# Reviewing a nanobody against a bacterial DUF4258 protein

A phenylalanine on a short helix near the target's N-terminus is the landmark of this site, with nanobody side chains from the framework, CDR1 and CDR3 gathered around it. The target is a bacterial DUF4258 domain-containing protein, possibly one domain of a longer chain, and the binder is a 121-residue VHH.

Target sequence: MDEYEFKIHSFDLLEERKIPKEWIFNTLNLPDKIEYNDDNTVHYIKTILEFGNRYLRVVVNPATKPKKIITFFFDRRIKEI

Starting nanobody: QVQLVESGGGLVQAGGSLRLSCAASGYTSGIIIMGWFRQAPGKEREGVAAMNIGSGRPLYADSVKGRFTISRDKGKNTVYLQMDSLKPEDTATYYCAAIYDDSGGYFSVQWGQGTQVTVSS

Predicted starting complex, target first:
């Protein structure tokens, strides 16, 4: 089971938009794209068909056990995967 | 499903201290992080401090590091904000907030009612 560790900014993100946990789970386990960033974070990206084909980005710190979710948001910069 | 009750606000002289408390009740088993925000008149609400409940790891805004300390009651869903070396610019309404995993499969945010902190010069 994934462990959630949130930041202060997570409060603002979740207040603006309620996100089903299933979308985060599907993005982590069945991503459409994975990006490995210079800052030692891993980004999992999935198209959410039931939300207008928007792209959900889930940012993970892989250095801990269990891995920790840093943040998530719909990334409007993505045009296609 | 989560209720948050703040206490401990008041009027204090610059350089003084206050301790805020936030007690969570109701569906507390799903709480992931509890934190403190503040809002002064005419300003946007800003995060002050937070604690991830599982890890106990504290987080602080840069403006309060070294002066404020977040802590929790052992085995309970109560967090405290110890505010030392208070400045007039710390004057604000302080809100407790929690992110929790609700029973409907969502992450949800609950806010408290706020407690006033006034630091006089």
């Amino acid at each position: 089971m994934d462990e959630y560790e949130f930041k202060i900014h997570s409060f603002d993100l979740l207040e603006e938009r309620k996100i089903p946990k299933e979308w985060i789970f599907n993005t982590l386990n069945l991503p459409d794209k994975i990006e490995y960033n210079d800052d030692n974070t891993v980004h999992y990206i999935k198209t959410i068909l039931e939300f207008g084909n928007r792209y959900l980005r889930v940012v993970v710190n892989p250095a801990t056990k269990p891995k920790k979710i840093i943040t998530f948001f719909f990334d409007r910069r993505i045009k296609e995967i | 499903q989560v209720q948050l009750v703040e206490s401990g606000g008041g009027l204090v002289q610059a350089g003084g201290s206050l301790r805020l408390s936030c007690a969570a009740s109701g569906y507390t088993s799903g709480i992931i992080i509890m934190g403190w925000f503040r809002q002064a008149p005419g300003k946007e609400r800003e995060g002050v401090a937070a604690m991830n409940i599982g890890s106990g790891r504290p987080l602080y805004a840069d403006s309060v590091k070294g002066r404020f300390t977040i802590s929790r009651d052992k085995g309970k869903n109560t967090v405290y904000l110890q505010m030392d070396s208070l400045k007039p610019e710390d004057t604000a309404t302080y809100y407790c907030a929690a992110i929790y995993d609700d029973s409907g499969g969502y992450f949800s945010v609950q806010w408290g009612q706020g407690t006033q902190v006034t630091v006089s010069s």

Every structure and outcome here comes from computational prediction, with no assay behind it. Numbering runs sequentially along each chain and follows no antibody scheme.

That phenylalanine is Phe11, which with Phe6, Ile8 and Leu14 forms a hydrophobic patch on the target. In the starting model, the binder's CDR1 lies against Tyr4, Phe6 and Phe11, while CDR2 meets the stretch from Glu5 to Ile8. CDR3 covers Leu14 and reaches the segment from Lys18 to Lys21. Each variant is built on the best design so far and compared with it.

## M34T and S55H

With M34T and S55H applied, predicted binding to the target is reduced. The binder's Met34 in CDR1 only grazes the target's Phe11, while Ser55 in CDR2 hydrogen-bonds to Glu5. The variant has no reliable pose, so its contacts are unknown. Histidine may fit poorly in place of the small hydroxyl, or threonine may disturb CDR1. Neither mutation is kept.

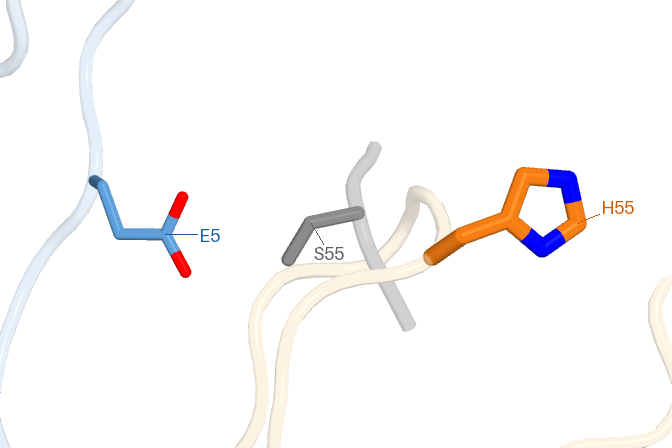
S55H near Glu5, with the variant laid onto the earlier pose; in close-ups the old side chain is gray, the new one orange and target residues blue. In every panel, a dashed line is a polar contact in that particular model; the text goes by what most predictions agree on, which may be fewer bonds.

## N52K and S55N

The complex with N52K and S55N is predicted to be looser than with the starting design. In CDR2, Asn52 rests against the target's Glu5 and hydrogen-bonds to the Phe6 backbone, while Ser55 bonds to Glu5. Lysine might seem a natural partner for that glutamate, but the model cannot place this variant with confidence. Longer side chains may disrupt the short-range bonds, and the pair is dropped.

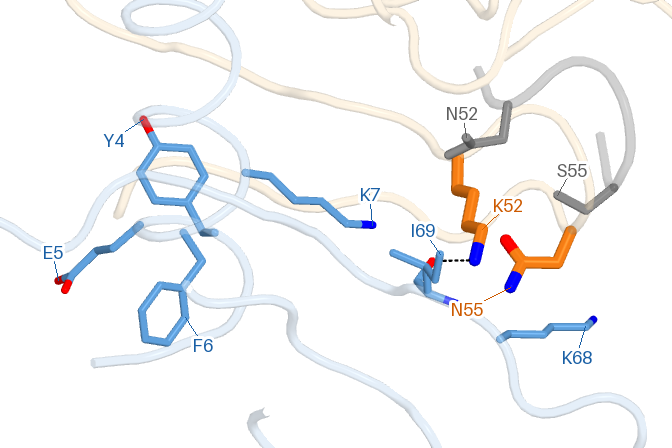
N52K and S55N beside target residues including Glu5, Phe6 and Lys68.

## S55P and D102M

S55P with D102M is predicted to weaken binding greatly. Proline lacks the hydroxyl that bonds to the target's Glu5, and methionine cannot make the salt bridge from CDR3's Asp102 to Lys18. No dependable pose emerges. Either loss could matter, as could proline's constraint on the backbone, and the starting design stays.

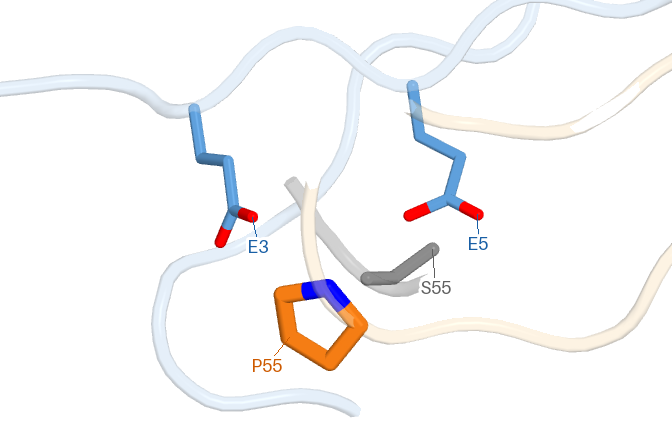
S55P near the target's Glu3 and Glu5, with the variant laid onto the earlier pose.

## L59H

For L59H, computed binding is essentially unaltered. Leu59 in CDR2 lies against the target's Lys7 and Ile8. Histidine keeps the Ile8 contact, gives up Lys7 and adds a hydrogen bond to Lys68. The exchange appears to be even, suggesting that this position accepts some polarity. The mutation is not adopted.

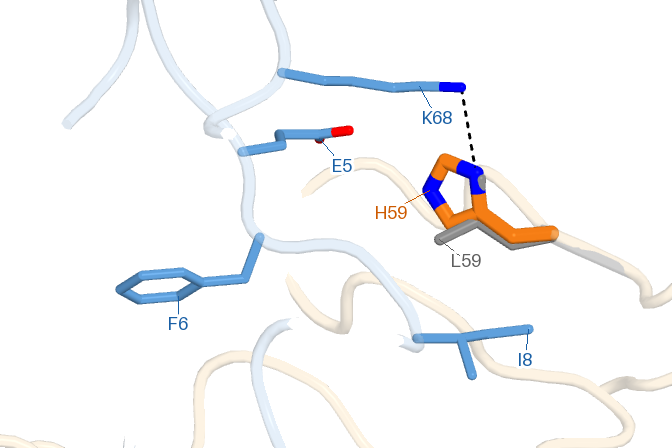
L59H with the target's Ile8 and Lys68, the old binder laid onto the new pose.

## L59E and A98I

With L59E and A98I, predicted binding improves over the starting design. Glu59 retains leucine's contacts with the target's Lys7 and Ile8 and adds a hydrogen bond to the Ile8 backbone. In CDR3, Ile98 only brushes Phe11, as alanine did, and elsewhere the binder's Ile33 gains contact with Lys7.

Glutamate plausibly suits this spot because its methylenes can pack while its carboxylate accepts a backbone hydrogen bond. This comparison alone cannot divide the credit, and both mutations enter the best design so far.

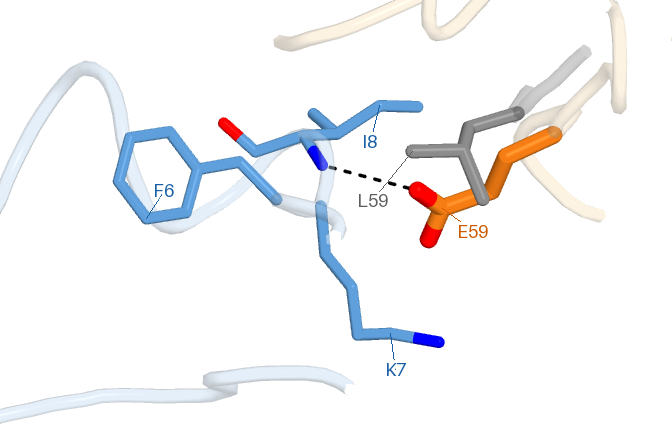
L59E beside the target's Phe6, Lys7 and Ile8.

## G35N

The binder carrying G35N is predicted to fall far short of the best design so far. Gly35, at the end of CDR1, makes marginal contact with the target's Phe11, and with asparagine there the model finds no convincing pose. Glycine probably leaves room that the aromatic ring needs, so it stays.

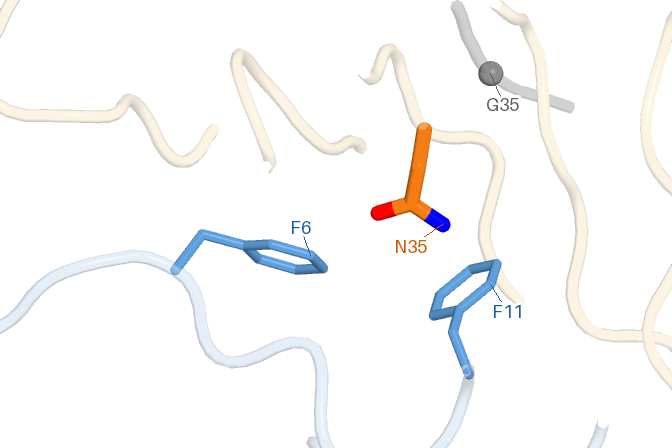
G35N near the target's Phe6 and Phe11.

## G35E and I99V

With G35E and I99V applied, modelled binding is sharply reduced. Ile99 in CDR3 contacts the target's Phe6, Ser10, Phe11 and Leu14, and valine would offer that patch less surface. Glu35 would bring both bulk and charge close to Phe11. The pose is too uncertain to read. Since G35N alone fares so poorly, position 35 could account for this result, leaving valine's own effect unknown. Both are discarded.

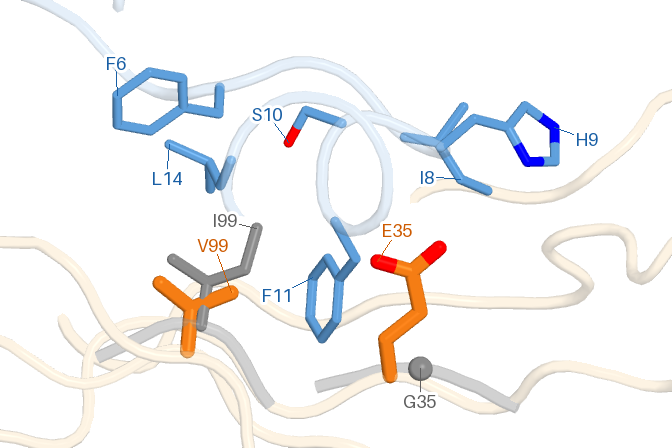
G35E and I99V among target residues including Phe6, Ser10, Phe11 and Leu14.

## I32W and E59Y

The complex with I32W and E59Y is predicted to be much looser than with the best design so far. Ile32 in CDR1 lies against the target's Tyr4 and Phe6, and Glu59 bonds to the Ile8 backbone. The variant yields no trustworthy pose. Large rings may crowd either place, and tyrosine removes the carboxylate, but these effects cannot be separated. Neither mutation goes forward.

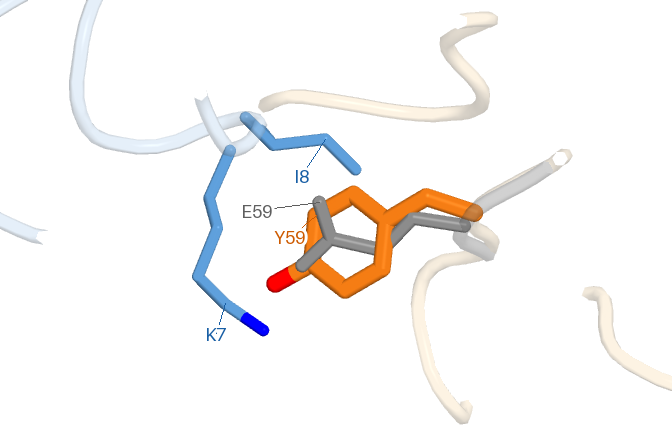
E59Y near the target's Lys7 and Ile8, with the variant laid onto the earlier pose.

## F107L

F107L improves predicted binding. Phe107 in CDR3 contacts the target's Tyr4, Phe6, Leu14, Lys21 and Ile24. Leucine gives up Tyr4 and Ile24, keeps the rest, and gains a backbone-to-backbone hydrogen bond with Ile19. Elsewhere, the binder's Ala50 meets Ile8 and Val109 meets Phe11, while Ile32 loses its hold on Tyr4 and Phe6, and Ile33 leaves Lys7.

The smaller side chain may let CDR3 settle close enough for its backbone to pair with the target's. Leu107 joins the best design so far.

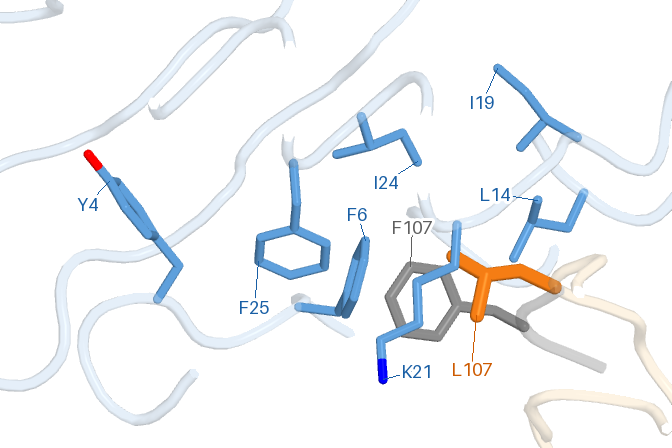
F107L among target residues including Phe6, Leu14, Ile19 and Lys21.

## I33Y

For I33Y, the computation gives weaker binding. Ile33 in CDR1 touches the target's Phe6 and Phe11. Tyrosine keeps both, reaches Glu5 and hydrogen-bonds to the Phe6 backbone, and small gains appear elsewhere. However, the binder's Asn52 loses its contact with Glu5, and Ser55 its hydrogen bond to that residue. The ring seems to gain its contacts at CDR2's expense, and isoleucine stays.

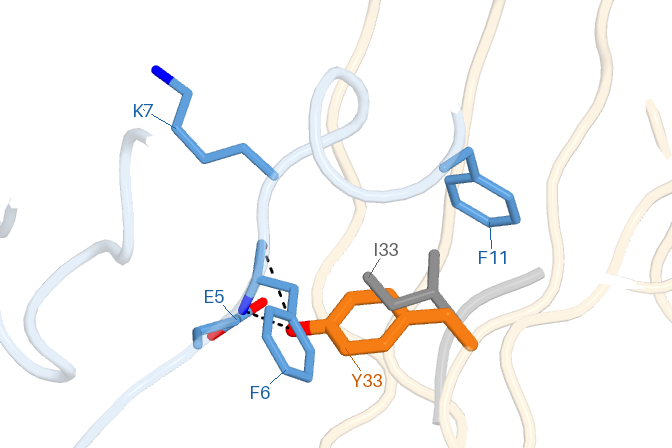
I33Y beside the target's Glu5, Phe6, Lys7 and Phe11.

## I33E and S55L

With I33E and S55L, predicted binding deteriorates. Glu33 still touches the target's Phe6 and Phe11 and bonds to the Phe6 backbone. Leu55 trades serine's hydrogen bond to Glu5 for contact with Glu3. The binder's Ile32 and Ile99 gain contact with Phe6, but Arg57 loses its salt bridge to Glu5. A charge beside aromatic rings and a weaker hold on Glu5 are both plausible costs. The pair is set aside.

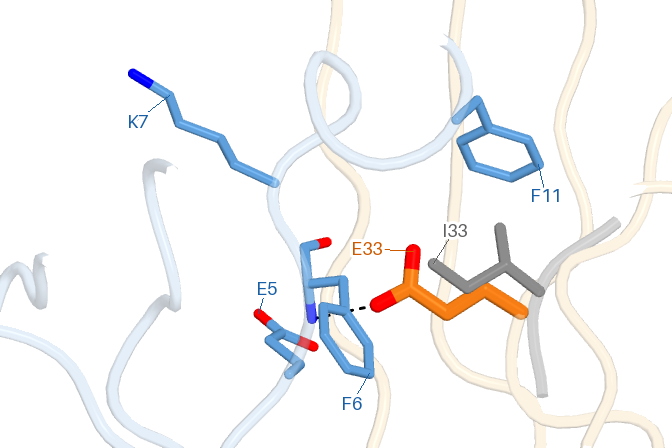
I33E beside the target's Glu5, Phe6, Lys7 and Phe11.

## I32Y and R57Q

The binder carrying I32Y and R57Q is predicted to outperform the best design so far. Tyr32 rests against the target's Phe6, which Ile32 only skims in that design. Arg57 in CDR2 forms a salt bridge with Glu5 but also sits near the like-charged Lys68. Glutamine gives up the bridge, keeps a hydrogen bond to the Lys65 backbone and bonds to Lys68.

Nearby, the binder's Ile33 regains Lys7, Asn52 bonds to the Phe6 backbone, and Ser55 adds a backbone hydrogen bond to Glu5. Better aromatic packing and relief of charge repulsion may both contribute. The mutations are carried forward together.

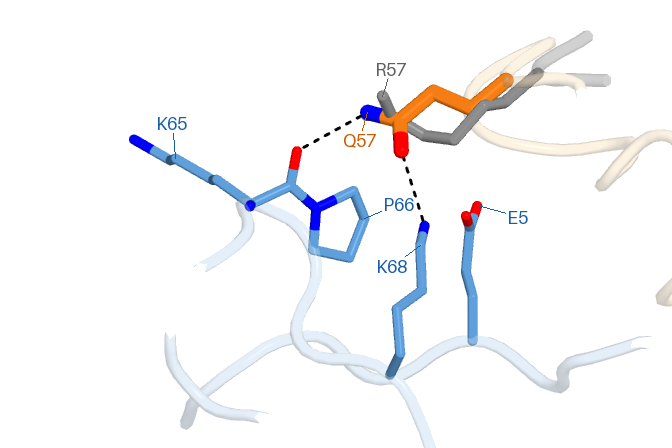
R57Q with the target's Glu5, Lys65, Pro66 and Lys68.

## G35Q

With G35Q applied, predicted binding is greatly reduced. Glutamine replaces the glycine next to the target's Phe11, and the model cannot settle on a pose. Neutral and charged replacements both fare badly, which points to crowding, although all those tried are also polar. Gly35 is retained.

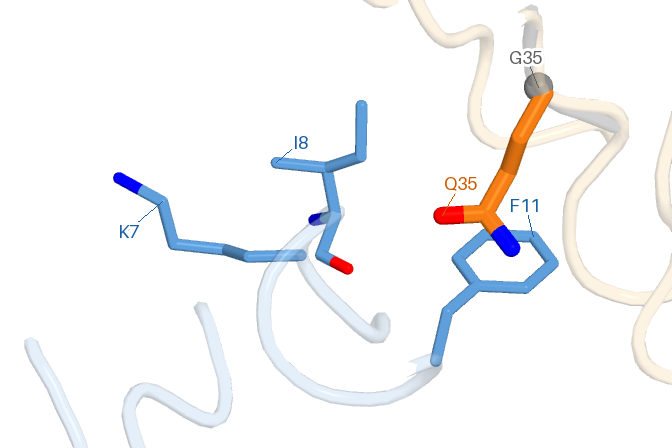
G35Q near the target's Lys7, Ile8 and Phe11, with the variant laid onto the earlier pose.

## Y32I and N52Y

The complex with Y32I and N52Y is predicted to be far looser than with the best design so far. Ile32 makes no lasting target contact, whereas tyrosine touches Phe6. Tyr52 keeps asparagine's interactions with Glu5 and the Phe6 backbone and adds packing against Phe6.

Although the binder's Glu59 gains a salt bridge to Lys7, Ile33 loses Phe6 and Lys7, and Ser55 loses its backbone bond to Glu5. CDR1 seems to be eased off the target, and either mutation could be responsible. Both are dropped.

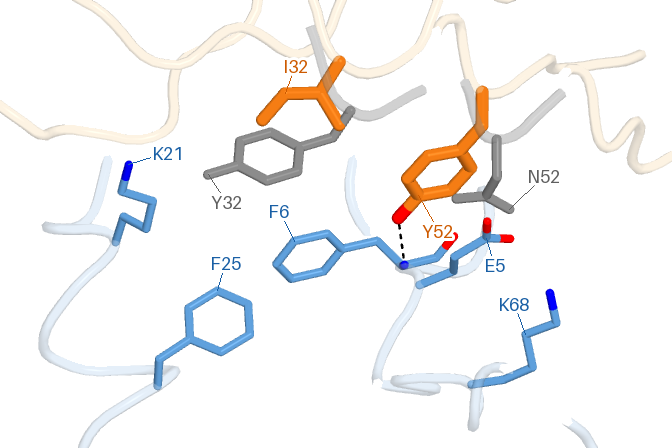
Y32I and N52Y with target residues including Glu5 and Phe6.

## L107W

L107W is predicted to weaken binding substantially. Tryptophan keeps the target's Phe6, Leu14 and Lys21 and extends to Ile24 and Phe25, but loses Ile19 and the backbone hydrogen bond there. The framework's Arg45 gains salt bridges to Asp12 and Glu15, while in CDR2 Ser55 leaves Pro66 and Gln57 loses its bonds to Lys65 and Lys68.

The bulky ring may shift the whole binder. Neither aromatic residue at this position makes the Ile19 backbone bond, and leucine stays.

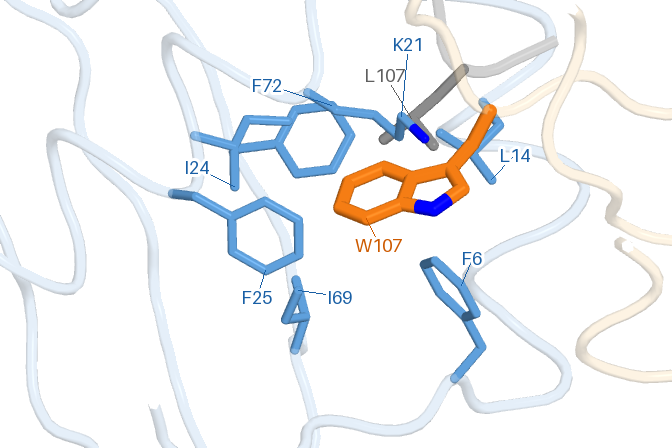
L107W among target residues including Phe6, Leu14, Lys21, Ile24 and Phe25.

## E59L

For E59L, computed binding is much weaker. Leucine still contacts the target's Lys7 and Ile8, but the hydrogen bond to the Ile8 backbone disappears. The binder's Ile33 loses Lys7, and Ser55 loses Pro66 and its backbone bond to Glu5, although Arg45 gains a salt bridge to Glu15.

Because Ile98 remains, this reversal isolates the value of Glu59 in the present design. Its backbone bond probably helps hold CDR2 in place, and it is kept.

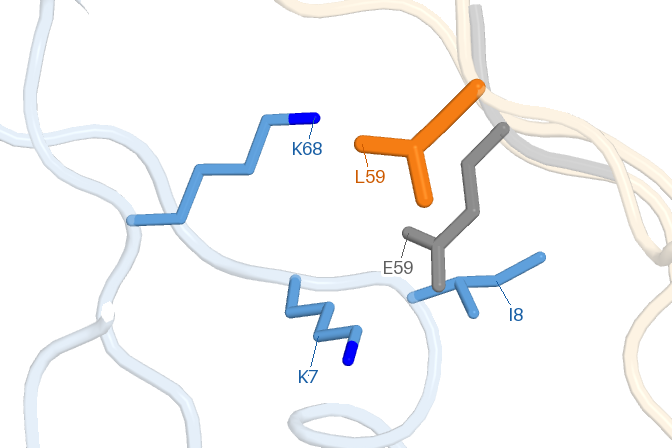
E59L beside the target's Lys7, Ile8 and Lys68.

## I33L

With I33L, predicted binding holds about steady. Leucine touches the target's Phe6, Lys7 and Phe11 just as isoleucine does, and the binder's Arg45 gains a salt bridge to Glu15 without evident benefit. Size and aliphatic character seem to matter more here than branching. The design keeps Ile33.

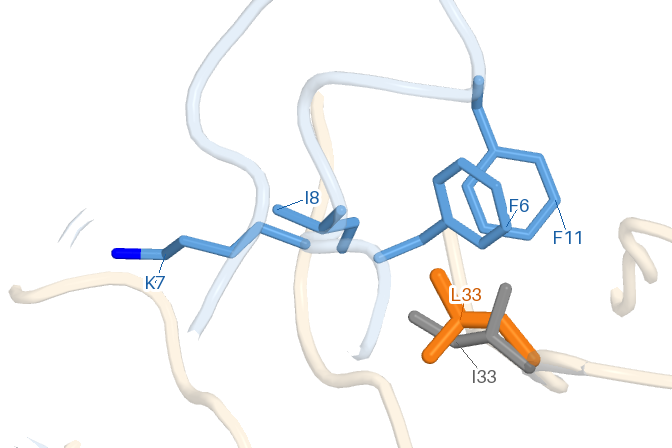
I33L beside the target's Phe6, Lys7, Ile8 and Phe11.

## The design with I32Y, R57Q, L59E, A98I and F107L

The best design overall carries these five mutations. It is predicted to bind far better than the starting nanobody, with a confidently modelled interface.

Final nanobody: QVQLVESGGGLVQAGGSLRLSCAASGYTSGIYIMGWFRQAPGKEREGVAAMNIGSGQPEYADSVKGRFTISRDKGKNTVYLQMDSLKPEDTATYYCAIIYDDSGGYLSVQWGQGTQVTVSS

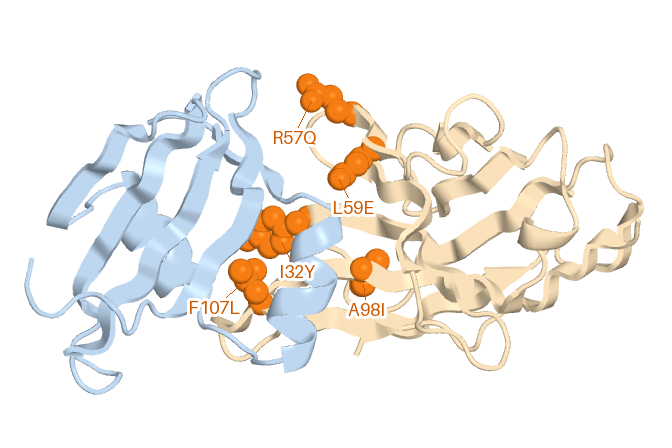
The final complex, with the target pale blue, the binder pale orange and side chains that differ from the start as orange spheres.

## What the target wants from a binder

The predictions favor closely fitted hydrophobic cover over the target's Phe6, Ile8, Phe11 and Leu14. On the binder, that means isoleucine or leucine at 33, leucine at 107 and glycine at 35, supported by Phe37, Ile99 and Val109. Tyr32 contacts Phe6, though its benefit is not separated from that of Gln57, and the contribution of Ile98 is unknown.

Around this patch, the models favor hydrogen bonds, often to the target's backbone. Glu59 bonding to Ile8 has the clearest support. Asn52 and Ser55 hold Phe6 and Glu5, and neutral Gln57 meets Lys65 and Lys68. In CDR3, the backbones of Leu107 and Gly105 pair with Ile19 and Lys21, while Asp101 and Asp102 form salt bridges with Lys21 and Lys18. Those acids are never changed alone, so their weight is uncertain.

The predictions argue against polar side chains at 35, tyrosine at 33, aromatic rings at 107 and a return to leucine at 59. Replacing Asn52 or Ser55 also fares poorly, though only paired mutations test them. Above all, they disfavor added bulk that gains local contacts while breaking the hydrogen bonds around the patch.